The target was a bacterial pyridoxamine 5'-phosphate oxidase family protein.

Target sequence: MSDTTLSRAGLLTFLREHRYGALGTRADDGSPQVALMGLAVTDDFEFVFDTLATTRKVANLRRDARCALTFGSTGGADHRTLQVEGLADELHGAELERLKQSYFAAFPQGRERASWPGLTYWRVRPHWARFSDFGATPPLVLTHDATALANLR

Starting minibinder: GKSLKDLGGEEREEAREEYEKEMEEIREQIKILFKLKKKLIKRYERFMNSGPSPEKRKAAKAIYDEQKEVLEDAIQYYMIRNDQIAALM

Modelled complex:
């Protein structure tokens, strides 16, 4: 990753190296709430996570699919961050089976959790993302809408 | 903690045993948390089935929601910790 642009492979490598992000959801009264999440990502920027059905994040997402993610490092030599805004959907059927495999590839212990009562699986599909590298000179800041992400090479 | 890929010989084997033990302890904590959650749910359901006033129902729900969130947050913490240790192996 030595040029001043961001490739699809470069962004996916960043996400797979920084697989823990903060997930923002909206409470019933509109208040923001956040939780730390392990997130897998497919080559098409589907973000996948598991969580228990009884959590407030699930109640929030079932009521309002709008959510946000942020990824990055704090401290040290890595000054890269990603912000994501998107829509979450609860996975069922064929999509669940496909995306569970992507999830288990990133989080192998997820296979054991698959038998837990009440475990649910979710996908976030981004409609907006901003990648920043504040270690670059000048700082790199790239904003993508859904079309730009789909066409990222 | 150090990734097993960065260790060799006896040091790697000792670290693997330590990580596996820690992961098993985490699984035991998660089991305890699920048991506590079941007890919380049963106690709440018994209270609500006893026919409390609307004011008591509202108060009980607020306490229940807070206590359930504490247990759910703890379970989430241990899920993440277990995944992190597994990544070192």
């Amino acid at each position: 990753m030595s040029d001043t642009t961001l490739s699809r492979a470069g962004l996916l490598t960043f996400l797979r190296e920084h697989r823990y992000g903060a997930l923002g959801t909206r409470a019933d009264d509109g208040s923001p709430q956040v939780a730390l999440m392990g997130l897998a990502v497919t080559d098409d920027f589907e973000f996948v996570f598991d969580t228990l059905a009884t959590t407030r994040k699930v109640a929030n997402l079932r009521r309002d699919a709008r959510c946000a993610l942020t990824f990055g490092s704090t401290g040290g030599a890595d000054h890269r961050t990603l912000q994501v805004e998107g829509l979450a959907d609860e996975l069922h059927g064929a999509e669940l089976e496909r995306l569970k495999q992507s999830y288990f590839a990133a989080f192998p212990q997820g296979r054991e959790r698959a038998s837990w009562p009440g475990l649910t699986y979710w996908r976030v599909r981004p409609h907006w993302a901003r990648f920043s590298d504040f270690g670059a000179t000048p700082p790199l800041v790239l904003t993508h809408d859904a079309t730009a992400l789909a066409n990222l090479r | 903690g150090k990734s097993l890929k960065d260790l060799g010989g006896e040091e790697r084997e000792e670290a693997r045993e330590e990580y596996e033990k820690e992961m098993e302890e985490i699984r035991e904590q998660i089991k305890i948390l699920f048991k506590l959650k079941k007890k919380l749910i049963k106690r709440y359901e018994r209270f609500m089935n006893s026919g409390p006033s609307p004011e008591k129902r509202k108060a009980a729900k607020a306490i229940y929601d807070e206590q359930k969130e504490v247990l759910e947050d703890a379970i989430q913490y241990y899920m993440i910790r277990n995944d992190q240790i597994a990544a070192l192996m």

All structures and effects on binding described here were computed, and none was tested experimentally.

## Position 87

The first mutant swapped A to V at position 87, where the binder's second helix only grazed target R19. Its predicted engagement with the target faded, so the starting sequence remained the working design. V87 packed against R19, but the contacts did not explain why this was unfavorable.

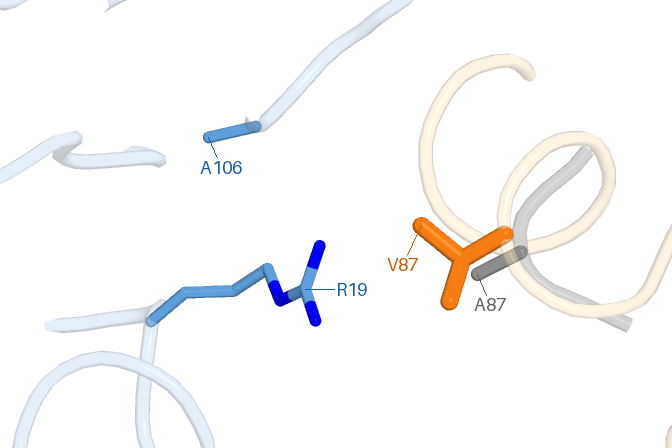
A to V at position 87 near target R19 and A106, with the old side chain gray, the new one orange and target residues blue. In every panel, a dashed line is a polar contact in that particular model; a bond that most other predictions lack is treated as absent in the text.

## Positions 27, 30, 37 and 72

This mutant combined R to D at position 27, I to V at 30, K to V at 37 and E to W at 72. Binder R27 had hydrogen-bonded to target Q109 and paired with E112, I30 had packed on target W116, and K37 and E72 had both hydrogen-bonded to target T54.

Modeling estimated that the swaps greatly diminished binding, and they were dropped. No reliable pose emerged. Placing an acid near E112 and removing hydrogen bonds to T54 were both plausible causes.

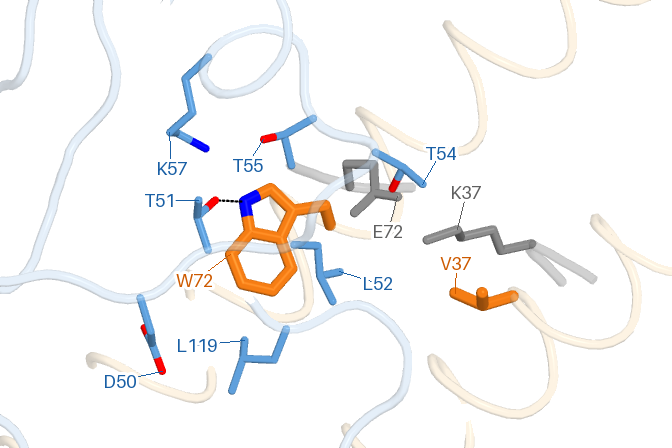
E to W at position 72 and K to V at 37, with target residues including L52, T54 and T55.

## Position 72

Here E to H at position 72 was the only swap. The glutamate had hydrogen-bonded to target T54 and rested against T54 and T55. Compared with the working design, histidine was predicted to reduce affinity sharply and was rejected. The binder could not be placed confidently, suggesting that a rigid ring fitted poorly beside these threonines.

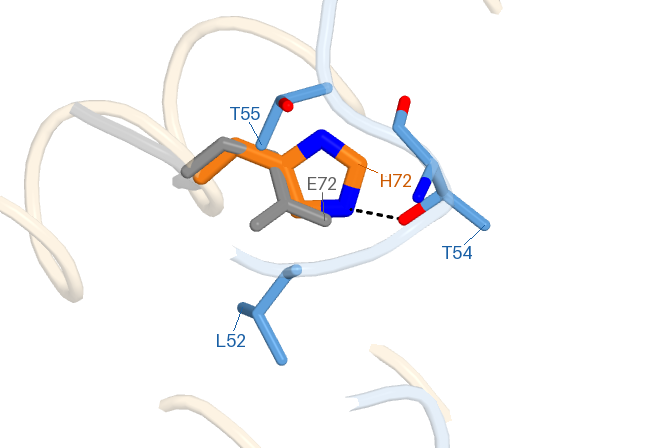
E to H at position 72, with target L52, T54 and T55.

## Position 82

The swap was N to S at position 82, where asparagine had brushed target Q109. Predicted affinity was gained, and this mutant became the working design. S82 lightly touched target Q109 and R113, while binder R27 lost its hydrogen bond to Q109. The smaller side chain may have eased crowding, though the contacts gave no clear explanation.

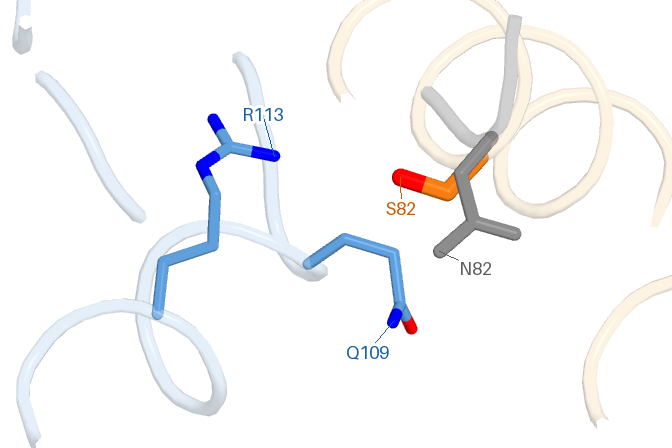
N to S at position 82, with target Q109 and R113.

## Positions 27 and 86

This mutant paired R to I at position 27 with A to R at 86. R27 had formed a salt bridge with target E112, and A86 had packed on target Q109. Engagement likely remained steady, and neither swap was kept.

I27 made no lasting contact, while R86 lay against target P108 and Q109. Binder Q76 added contacts with target M37 and T51. The salt bridge therefore seemed dispensable, at least alongside these gains.

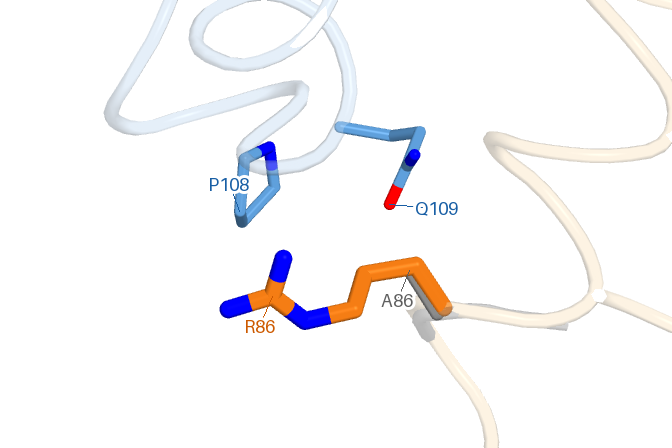
A to R at position 86, with target P108 and Q109.

## Position 34

Next came F to Y at position 34, in the first helix, where the ring had packed on target L52 and W116. The model estimated that tyrosine diminished binding, so phenylalanine stayed.

Y34 contacted target W116 and P117 and hydrogen-bonded to the P117 backbone, but left L52. Binder I75 and M79 both lost W116, although E72 and Q76 gained contacts. Satisfying the added hydroxyl may have disturbed hydrophobic packing that was worth more than the new bonds.

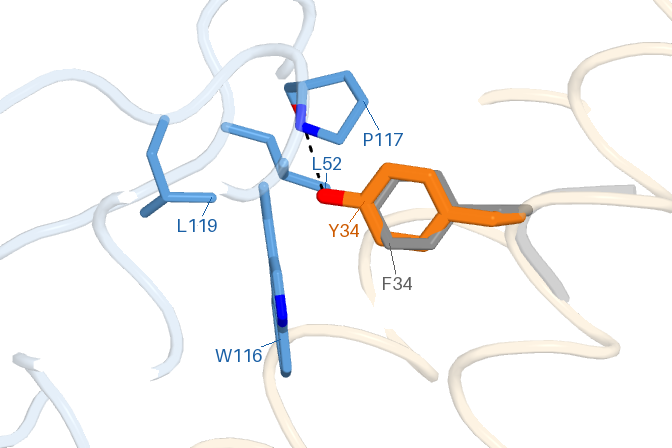
F to Y at position 34, with target L52, W116, P117 and L119.

## Positions 23 and 83

The swaps were M to T at position 23 and D to M at 83. M23 had leaned on target Q109, while D83 had packed on target F107 and formed a salt bridge with R113. Against the working design, the pair was predicted to lower affinity greatly and was discarded. No dependable pose was found. Depriving R113 of its charge partner was a reasonable suspect, but the swap at 23 could also have contributed.

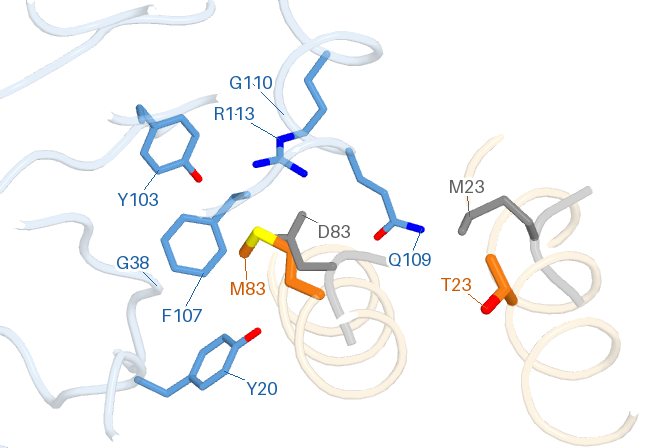
D to M at position 83 and M to T at 23, with target residues including F107, Q109 and R113.

## Position 72 again

This mutant swapped E to N at position 72, replacing the glutamate that contacted target T54 and T55. Predicted affinity was neither gained nor lost, and the working design stood.

N72 hydrogen-bonded to both the side chain and backbone of T54 and packed on T55, while binder K68 lost its bond to that backbone. A compact amide apparently served where histidine had not, so negative charge seemed unnecessary here.

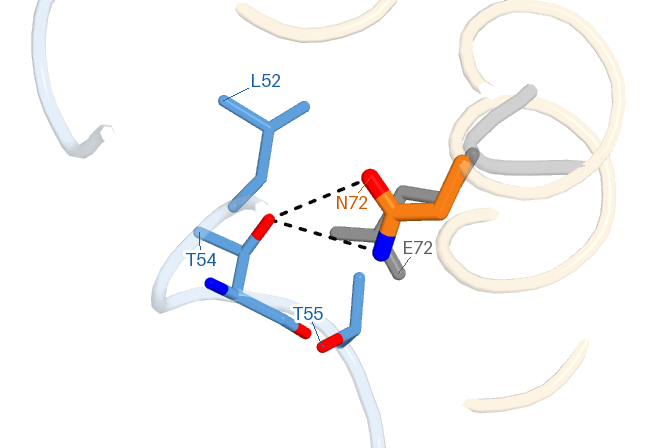
E to N at position 72, with target L52, T54 and T55.

## Position 11

The swap was E to A at position 11, which had no steady contact with the target. The mutant's expected engagement held level, and it was not adopted. Alanine made no lasting contact either, consistent with a position outside the interface.

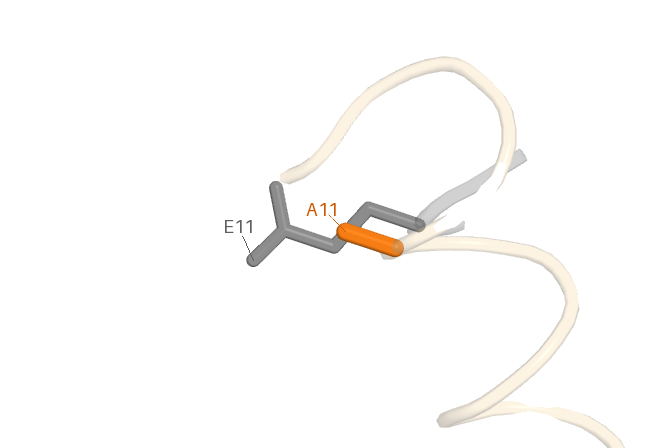
E to A at position 11, with no target residue near enough to draw.

## Positions 68 and 80

This mutant joined K to Q at position 68 with I to V at 80. K68 had hydrogen-bonded to the backbone of target T54, and I80 had packed on target Y20 and L36. Modeling indicated weaker binding, and both swaps were dropped.

Q68 lost steady contact, V80 reached only Y20, and binder K37 lost its bond to T54. Thinner contact at either site could have been responsible.

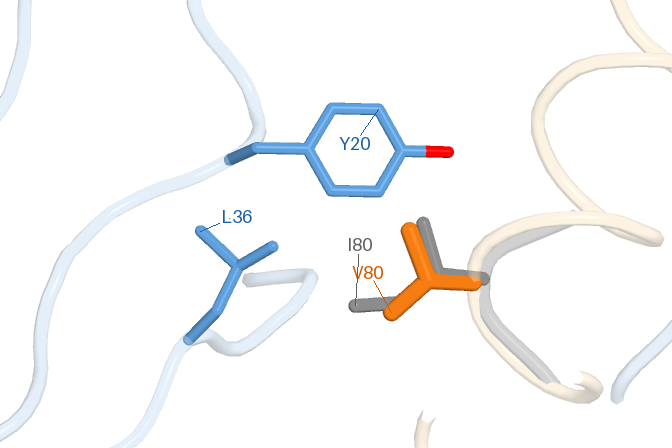
I to V at position 80, with target Y20 and L36.

## Positions 27, 69, 75 and 84

The swaps were R to K at position 27, E to L at 69, I to F at 75 and Q to L at 84. On the target, R27 had touched E112, E69 had touched R56, I75 had touched L52 and W116, and Q84 had touched Y20. Relative to the working design, the set was predicted to reduce affinity greatly and was rejected.

Each new residue kept those partners. However, binder F34 traded target L52 for P117, and binder K68 lost its bond to T54. The bulkier F75 may have displaced F34, though its effect was not isolated.

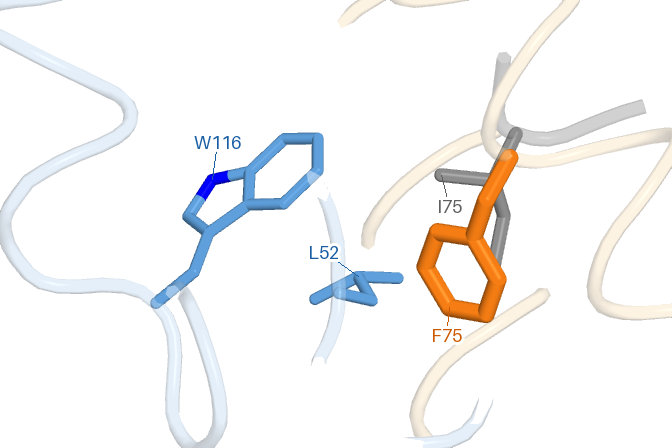
I to F at position 75, with target L52 and W116.

## Positions 23, 34, 76 and 83

This mutant carried M to S at position 23, F to W at 34, Q to K at 76 and D to Y at 83. M23 had contacted target Q109, F34 target L52 and W116, Q76 the backbone of target L36, and D83 target F107 and R113.

Much predicted affinity was lost, and nothing was carried forward. The pose was uncertain, and with so many contacts altered, no single swap could be blamed.

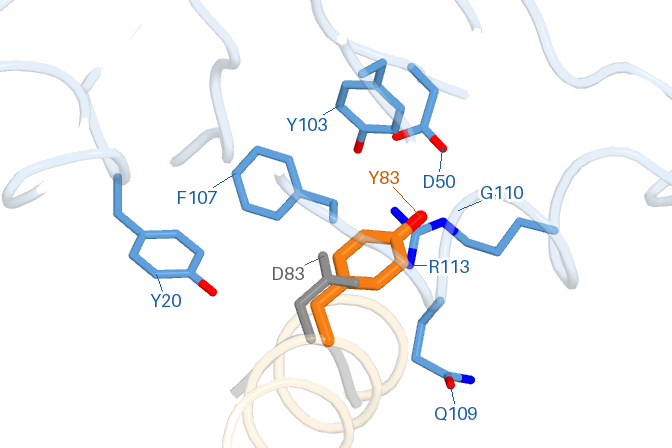
D to Y at position 83, laid onto the earlier design's pose, with target residues including F107 and R113.

## Positions 29 and 30

The swaps were Q to A at position 29, which had no stable target contact, and I to V at 30, which had packed on target W116. Engagement likely intensified, and this mutant became the working design.

V30 still packed on W116, and A29 made no steady contact. Alanine may have stabilized the helix, or valine may have fitted more comfortably. Valine at 30 was evidently tolerable, pointing to the other swaps in the earlier mutant that contained it.

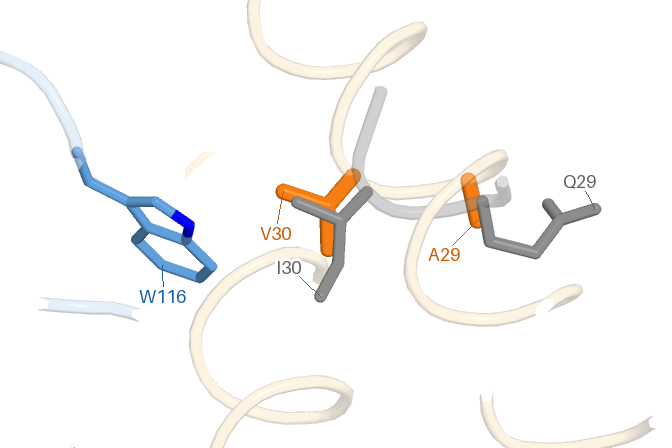
I to V at position 30 and Q to A at 29, with target W116.

## Positions 55, 68, 69 and 72

This mutant combined E to K at position 55, K to R at 68, E to D at 69 and E to N at 72. Binder E55 had made no steady contact, K68 and E72 had hydrogen-bonded to target T54, and E69 had formed a salt bridge and a backbone hydrogen bond with target R56. The model estimated that the swaps boosted binding, and all entered the working design.

K55 had no lasting partner, R68 only skimmed T54, and D69 merely packed on R56. N72 again bonded to the side chain and backbone of T54, and binder F34 added target P117. Because N72 alone had been neutral earlier, the gain could not be assigned to it.

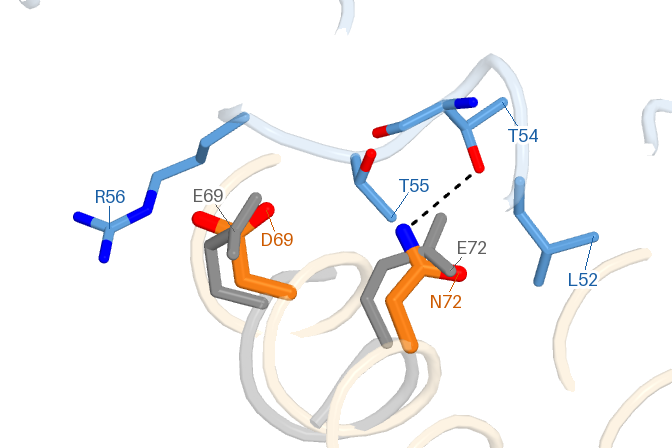
E to N at position 72 and E to D at 69, with target L52, T54, T55 and R56.

## Positions 76 and 79

The swaps were Q to R at position 76 and M to F at 79. Q76 had hydrogen-bonded to the backbone of target L36, and M79 had nestled against target D50, R113 and W116. Compared with the working design, the pair was predicted to weaken affinity severely and was discarded. No convincing pose emerged, perhaps because bulkier residues overfilled the middle of the interface.

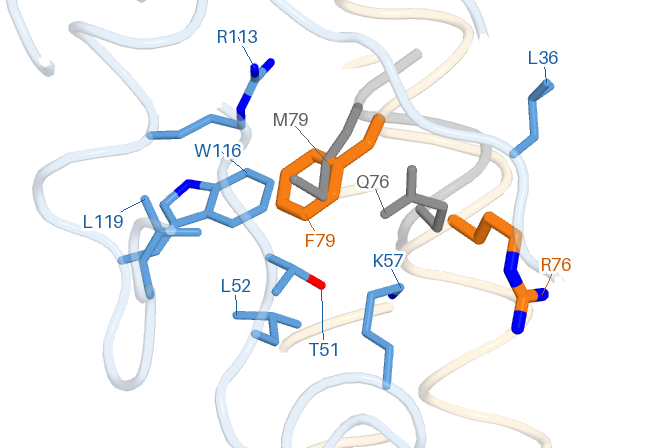
M to F at position 79 and Q to R at 76, laid onto the earlier design's pose, with target residues including L36, R113 and W116.

## Positions 34, 79, 84 and 87

This mutant carried F to Q at position 34, M to K at 79, Q to P at 84 and A to M at 87. F34 and M79 had flanked target W116, while Q84 and A87 had grazed target Y20 and R19, respectively.

Predicted affinity fell steeply, and the swaps were rejected. The binder's placement was unreliable. Polar residues probably suited W116 poorly, and proline may have disrupted the helix.

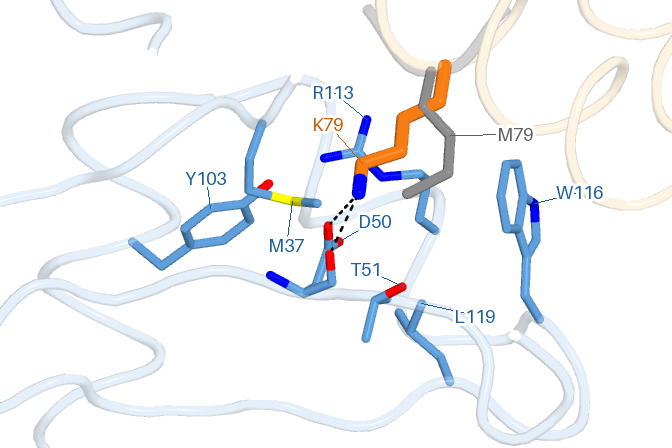
M to K at position 79, with target residues including D50, R113 and W116.

## What the predictions favored

The best design carried A29, V30, K55, R68, D69, N72 and S82. It had a confidently modeled interface and was predicted to bind far better than the start.

Final sequence: GKSLKDLGGEEREEAREEYEKEMEEIREAVKILFKLKKKLIKRYERFMNSGPSPKKRKAAKAIYDEQRDVLNDAIQYYMIRSDQIAALM

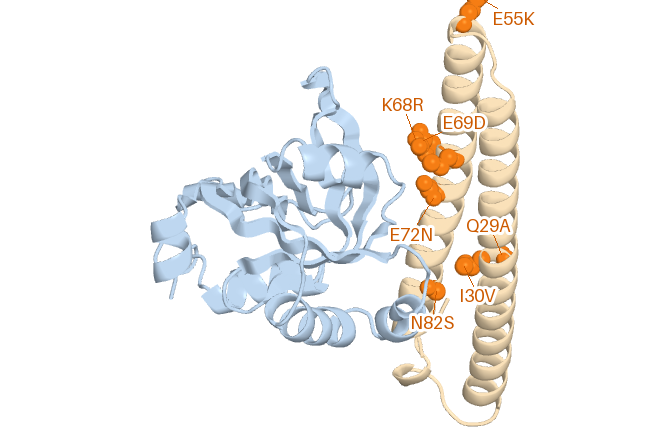
The final complex, with the target pale blue, the binder pale orange and side chains that differ from the start as orange spheres.

The predictions favored a hydrophobic cluster of binder V30, F34, I75 and M79 around target W116, with F34 and I75 also covering L52. Binder I80 covered target Y20 and L36. Near target T54, they favored hydrogen bonding from binder K37 and from asparagine or glutamate at 72, and they preferred serine to asparagine at 82.

Binder Q76, bonded to the target L36 backbone, and D83, paired with target R113, appeared worth preserving, though both were changed only in combinations. The same caution applied to avoiding bulkier or charged residues at 75 and 79. The clearest swaps to avoid, each modeled alone, were histidine at 72, tyrosine at 34 and valine at 87.